Side-chain changes in a nanobody designed against a DUF3343 domain-containing protein

The target was a DUF3343 domain-containing protein from Oscillospiraceae, and the sequence used may represent a single domain of it.

Target sequence: MWKRTEKCVVAFSTTFAAMAMEAACRAAGLPGRIIPLPRSISAGCGLCWAGPAESREAIEELVIKKHLDVDGIYAMIL

Starting nanobody (VHH), numbered sequentially along the chain: QVQLQESGGGLVQAGGSLRLSCAASGSIFSILAMGWYRQAPGKEREFVAGIFSNGSTDYADSVKGRFTISRDNDTVYLQMNSLKPEDTAVYYCAAWVVLRDGYYNLRRYWGQGTQVTVSS

Predicted complex (target, then binder):
Amino acid sequence: MWKRTEKCVVAFSTTFAAMAMEAACRAAGLPGRIIPLPRSISAGCGLCWAGPAESREAIEELVIKKHLDVDGIYAMIL
Amino acid sequence: QVQLQESGGGLVQAGGSLRLSCAASGSIFSILAMGWYRQAPGKEREFVAGIFSNGSTDYADSVKGRFTISRDNDTVYLQMNSLKPEDTAVYYCAAWVVLRDGYYNLRRYWGQGTQVTVSS
């Protein structure tokens, strides 16, 4: 049986913001990927970034310092 | 719910000073960062200054050396010195807030803005 783990999930206002996030994470060497937005999150576009829970602090810093157009950052089991 | 309330705007002559403040209230667990943005008529909103919970600060190049951001609990201040007519704008407070919602989600909030007018 597949076990789900806690992830750091970033929701975006636009697809452009999602792509900007992916580029920023790749450049910073932060693990994760763009996935379809989980149904439990109500946000502006249907995509989100999902990475390991332990990356949350680095993700928060990246989003805030780079002024990425992000609606929120969530902890969820995926 | 989280609300940000700005104050301290007004009319000032070039070379003068103003101090803006912004208080956050509501269902707040913690605030990771607070800051100021501004928007002049016909222009896009731009970053001015920010302060993180660890005390580190960041400034737009156009205000470095003239503006100082500081924070006391859930209130952020912007000391604006040597003001120029180009600083005229509506100043908006922003905050990245961890909510007291059982899930501790991080959300970004905006204030309604306060007008700063610098006359020559």

All structures and outcomes described here were predicted by computation, and none was measured in an experiment.

Candidate 1 introduced R108Y into CDR3 of the starting design, which served as the first baseline, and ranked lower. The binder's R108 had formed a salt bridge with D69 in a target loop. With tyrosine, no reliable binding pose was obtained. The loss of a positive charge beside this acidic residue was a plausible cause, and R108 was retained.

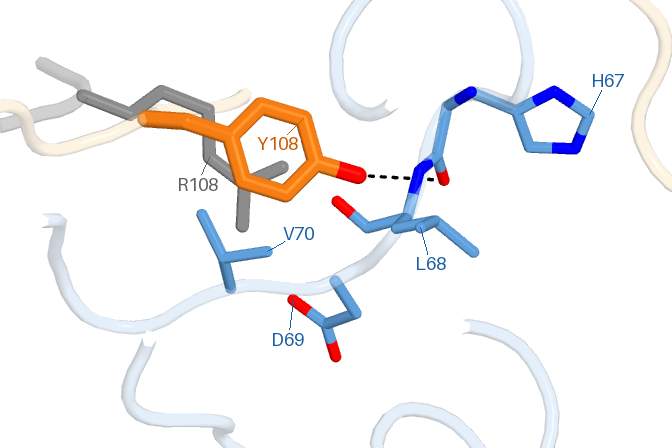
R108Y is shown near target H67, L68, D69 and V70, with the old side chain in gray, the new one in orange and target residues in blue. Dashes in these pictures mark polar contacts in a single prediction; the description keeps to bonds found in a majority of the models.

Candidate 2 carried V98R in CDR3 and was predicted to bind far better. The valine had made no consistent contact with the target, whereas the arginine formed a salt bridge with E60 on the target helix. The binder's Y103 also gained a hydrogen bond involving the backbone with target R56. The new arginine lay close to the like charge of R56, but pairing with E60 apparently outweighed any repulsion. This candidate became the baseline.

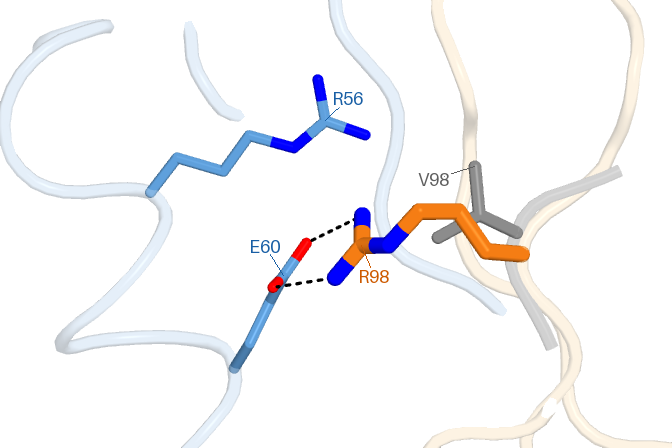
V98R is shown with target R56 and E60.

In candidate 3, the CDR3 change L106W caused a large decrease in predicted affinity. Like the leucine, the tryptophan rested against target E60 and I73 and formed a main-chain hydrogen bond with I73. The binder's W96, however, lost its packing against target V63 and V70. The larger ring may have crowded the space between the target's helix and strand, disturbing the neighboring hydrophobic contacts. The leucine was kept.

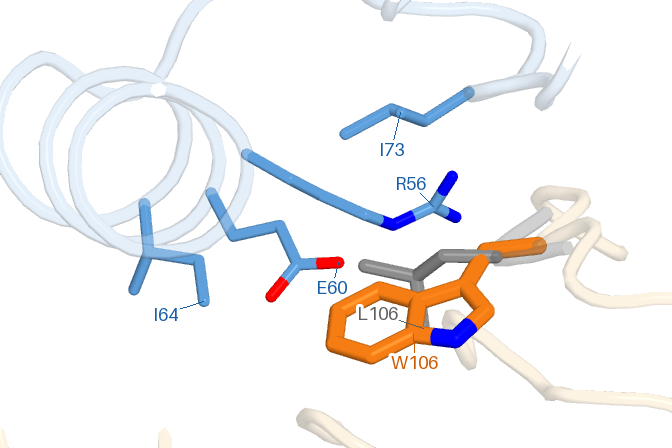
L106W is shown with target R56, E60, I64 and I73.

Candidate 4 combined Y104H/N105P in CDR3 and ranked below the baseline. H104 preserved the backbone hydrogen bond with target R56. P105 still lay against target Y74 but lacked the hydrogen bond that the asparagine had made to the backbone of target A75. Elsewhere, hydrogen bonds from binder D58 to target H67 and from binder Y103 to target R56 disappeared, while binder A33 gained packing on target I64 and binder R107 bonded to the backbone of target D71. Proline cannot donate a hydrogen bond and restricts the loop, which may have mattered, but the two changes were not separated. Neither was kept.

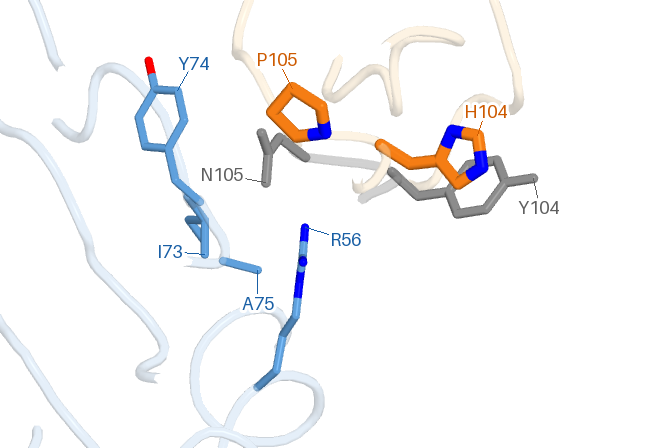
Y104H/N105P is shown with target R56, I73, Y74 and A75.

Candidate 5, R98L/R108W, was predicted to bind much worse. In the baseline, binder R98 paired with target E60, while binder R108 formed salt bridges with target D69 and D71 and hydrogen bonds to the backbone of V70 and D71. With both CDR3 arginines replaced by uncharged residues, the complex could not be modelled with confidence. This was consistent with a need for positive charge opposite the acidic sites, although the share of each change was unknown. Both were discarded.

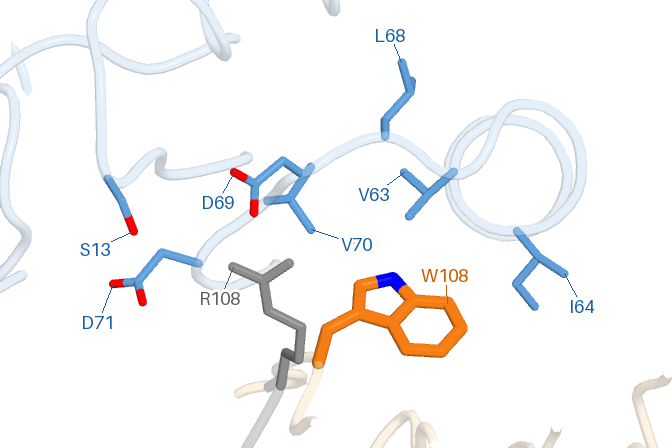
The R108W change is shown with target S13, V63, I64 and L68 through D71.

Candidate 6 paired A33N in CDR1 with Y103R in CDR3, and predicted affinity increased. The binder's A33 had only grazed I64 on the target helix, whereas the asparagine packed against it. At binder position 103, arginine gave up the tyrosine's backbone hydrogen bond with target R56, stayed against target A75 and added a salt bridge with target E6. Closer packing and the new charge pair could each have contributed. Both changes joined V98R in the new baseline.

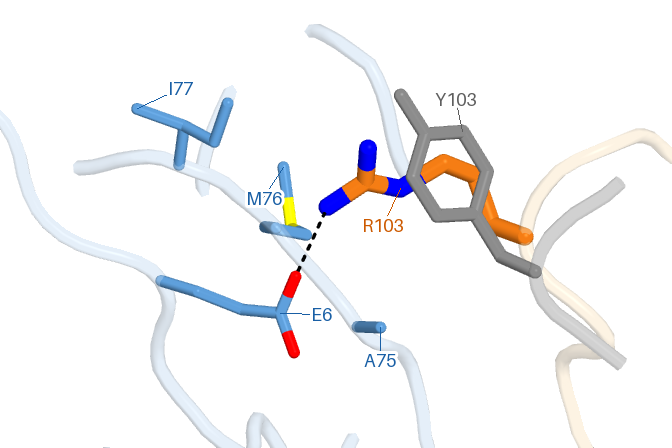
The Y103R change is shown with target E6, A75, M76 and I77.

With R98Y, candidate 7 ranked far lower. The tyrosine still reached target E60, but through a hydrogen bond in place of the salt bridge, and binder L32 gained packing against the same glutamate. Removing the like charge near target R56 brought no net benefit. A neutral ring thus appeared to be a poor substitute for arginine at this acidic site, and the baseline was unchanged.

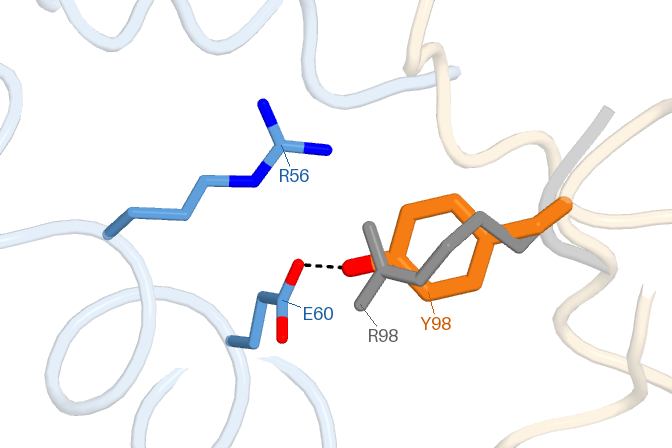
R98Y is shown with target R56 and E60.

Candidate 8 contained L106V and was predicted to bind worse. The valine maintained the main-chain hydrogen bond with target I73 but no longer packed against target E60 or I73, although binder L32 came into contact with E60. The shorter side chain probably left this space underfilled. Together with the tryptophan result, this suggested a narrow size preference at position 106, where leucine remained.

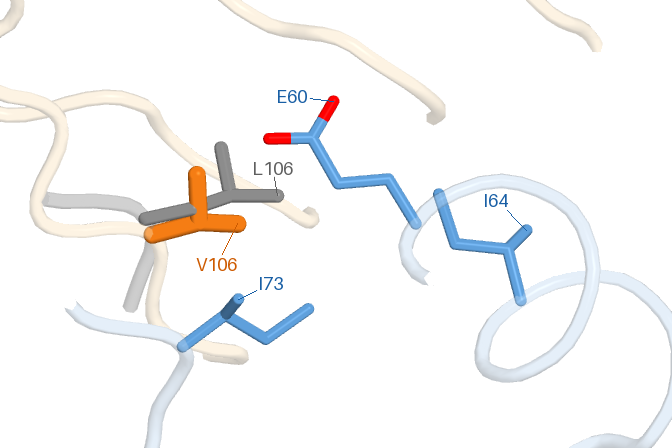
L106V is shown with target E60, I64 and I73.

Candidate 9 restored two starting residues through R98V/R103Y, and its predicted affinity decreased. The salt bridges with target E60 and E6 were both lost. Binder V98 found no lasting partner, and Y103 lay against target Y74. Backbone hydrogen bonds linking binder Y104, N105 and R108 to target R56, A75 and D71, respectively, also disappeared. New contacts from binder L32, Y37 and Y104 to target E60, H67 and R56 evidently did not compensate. The result supported keeping the arginines as a pair, without isolating either.

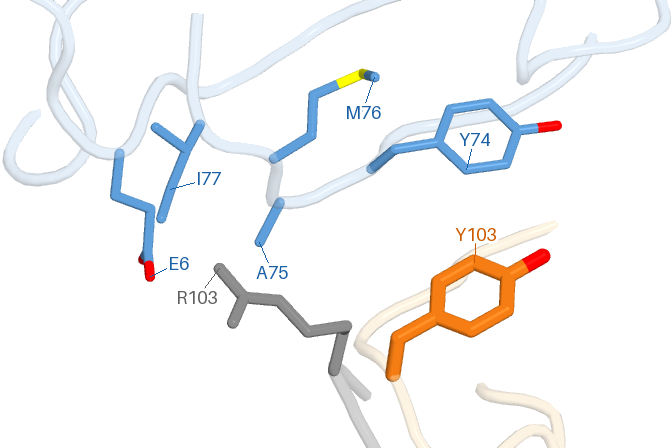
The R103Y change is shown with target E6, Y74, A75, M76 and I77.

Candidate 10 applied R108Y to the current baseline and ranked much lower. Here the arginine had formed a salt bridge with target D69, a hydrogen bond to the backbone of target V70 and a main-chain hydrogen bond with target D71. As in candidate 1, the tyrosine variant yielded no trustworthy pose. The arginines at binder positions 98 and 103 therefore seemed unable to stand in for R108, which was again retained.

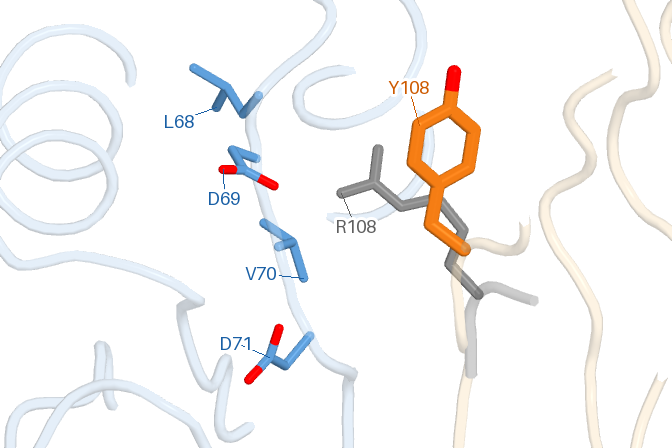
R108Y is shown with target L68, D69, V70 and D71.

For candidate 11, the CDR3 change W96F lowered predicted affinity. Phenylalanine contacted the same hydrophobic target residues as tryptophan, namely V63, I64, V70 and I73, and the only loss was the packing of binder F52 in CDR2 against target K65. The contacts did not clearly explain the outcome, though the smaller ring may have covered the patch less completely. W96 stayed in place.

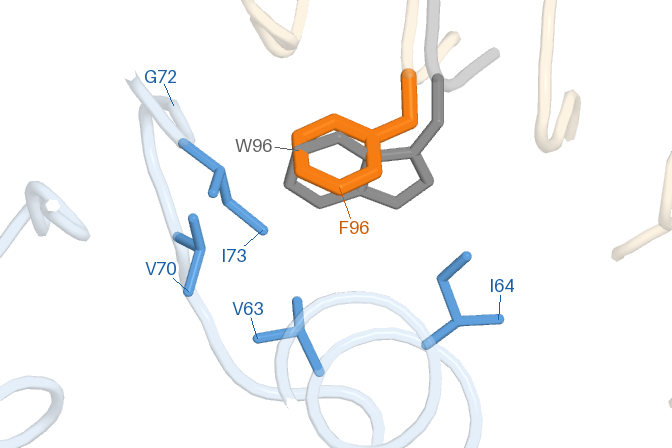
W96F is shown with target V63, I64, V70, G72 and I73.

Candidate 12 combined D58W in CDR2 with R107A in CDR3 and was predicted to bind far worse. The aspartate had made only marginal contact with target H67, and the tryptophan packed against both H67 and K65. Conversely, the alanine lost the arginine's packing on target Y74 and merely brushed target D71 and G72. Binder L32 gained contact with target E60, but binder R103 lost its salt bridge with target E6, and binder N105 and R108 lost hydrogen bonds to the backbone of target A75 and D71. CDR3 appeared to have loosened along the target strand. Either change could have been responsible, and neither was adopted.

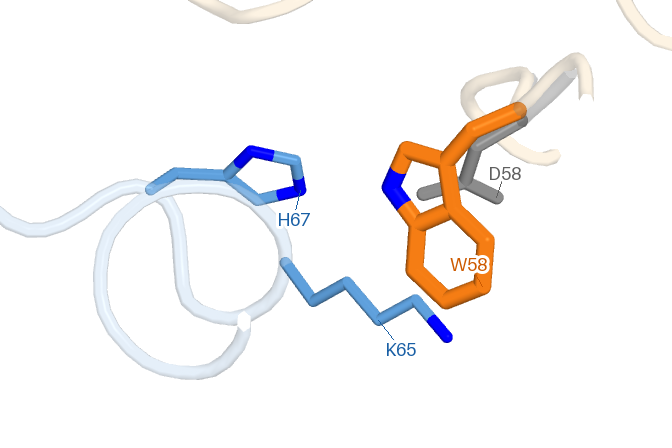
The D58W change is shown with target K65 and H67.

Candidate 13, R98K/L106V, ranked lower than the baseline. Despite its positive charge, the lysine did not maintain the salt bridge with target E60, and the valine again kept only its main-chain hydrogen bond with target I73. Binder Y104 exchanged its backbone hydrogen bond with target R56 for packing on R56 and a hydrogen bond to E60. Binder Y37 bonded to target H67, while binder L32 and R103 lost contact with target I64 and E6. Because L106V alone had already ranked lower, the cost of the lysine could not be established. Both changes were dropped.

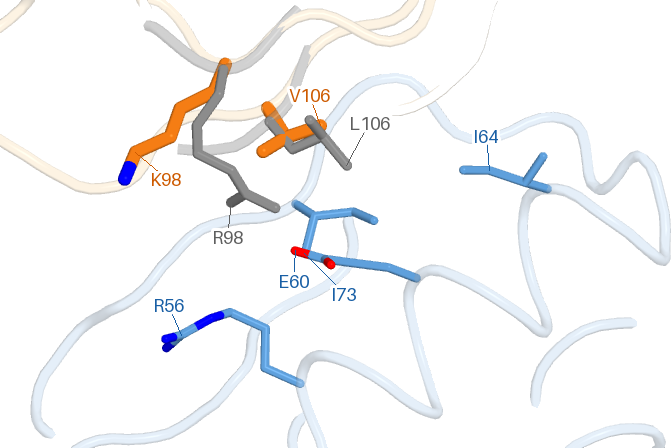
R98K/L106V is shown with target R56, E60, I64 and I73.

Predicted affinity fell with N105E in candidate 14. The glutamate still packed against target Y74 but lost the hydrogen bond to the backbone of target A75. Binder R103 and Y104 also lost their respective bonds with target E6 and R56, while binder L32, Y37 and R108 gained contacts with target E60, H67 and L68. Like the proline tried earlier, glutamate lacks the side-chain amide that asparagine can use to donate a hydrogen bond, which may account for the decrease. N105 was retained.

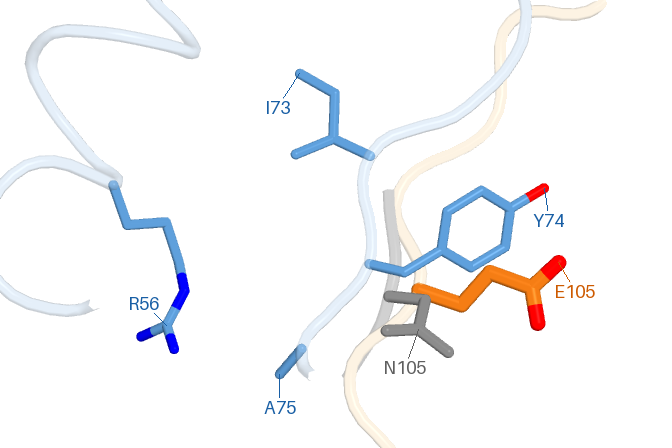
N105E is shown with target R56, I73, Y74 and A75.

Candidate 15 introduced L106D and ranked far below the baseline. Whereas the leucine had packed against target E60 and I73, the aspartate variant could not be placed reliably on the target. A short, negatively charged side chain would be expected to repel E60 and to pair poorly with the nonpolar I73. The change was rejected.

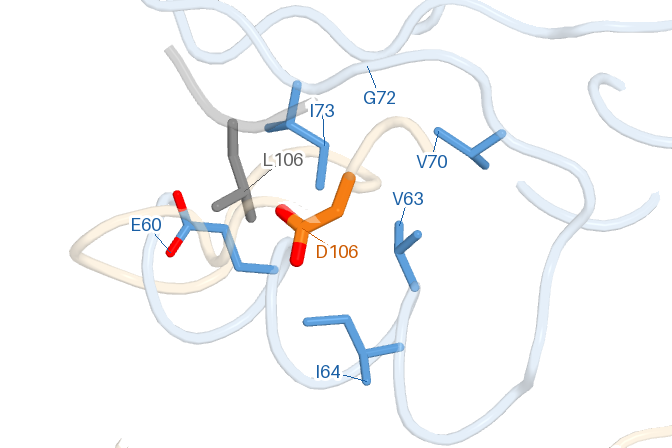
L106D, overlaid on the earlier design's pose, is shown with target E60, V63, I64, V70, G72 and I73.

Candidate 16 carried N33W/R103Y and ranked about level with the baseline. Binder W33 packed against target I64, as the asparagine had. Y103 made no persistent contact, so the salt bridge with target E6 and the packing on target A75 were lost, while binder Y37 and R108 gained hydrogen bonds to target H67 and the backbone of L68. The E6 salt bridge may have been dispensable, or the tryptophan and the new bonds may have offset its loss. The baseline was kept.

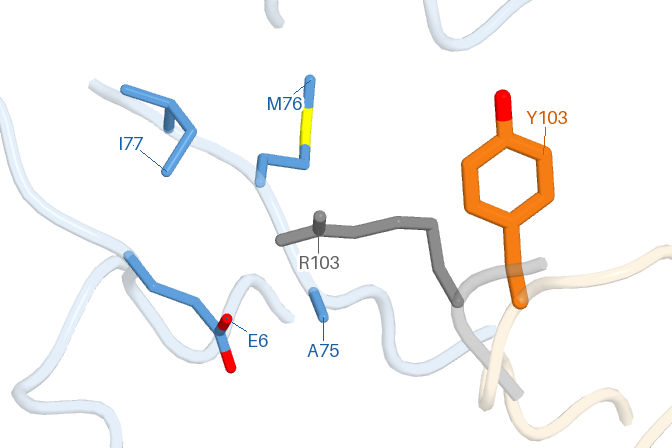
The R103Y change is shown with target E6, A75, M76 and I77.

The best design overall was candidate 6, which differed from the start by A33N/V98R/Y103R. It was predicted to bind far better than the starting nanobody, and its interface was modelled with confidence.

Final sequence: QVQLQESGGGLVQAGGSLRLSCAASGSIFSILNMGWYRQAPGKEREFVAGIFSNGSTDYADSVKGRFTISRDNDTVYLQMNSLKPEDTAVYYCAAWVRLRDGRYNLRRYWGQGTQVTVSS

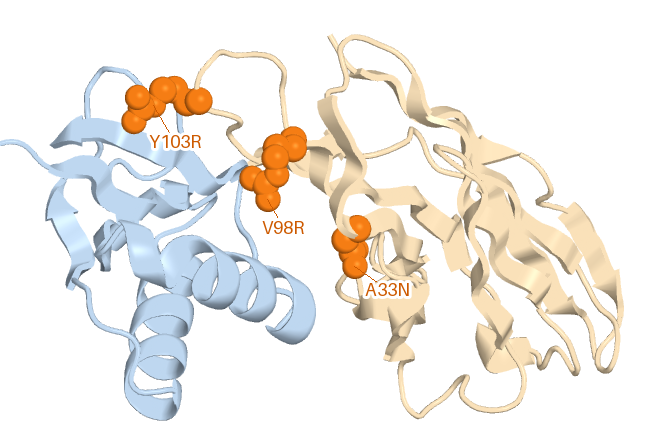
The whole final complex is shown with the target in pale blue, the binder in pale orange and the side chains that differ from the start as orange spheres.

Overall, the predictions favored a CDR3 that placed arginines opposite the target's acidic residues and well-fitted hydrophobic side chains between them. The evidence was strongest for binder R98 facing target E60 and binder R108 facing target D69. Binder R103 facing target E6 was less certain, since it arrived together with N33 and could be replaced without a net loss when W33 was present. In the hydrophobic center, tryptophan was preferred at binder position 96, over target V63, I64, V70 and I73, and leucine at position 106, against target E60 and I73. Asparagine at position 105 suited the backbone of target A75. Binder L32, N33, F47 and F52 covered the target from I64 to H67, and R107 rested on target Y74, although their individual contributions were not isolated. The predictions argued against uncharged replacements at 98 or 108, a smaller ring at 96, glutamate at 105, and a bulkier, shorter or acidic side chain at 106.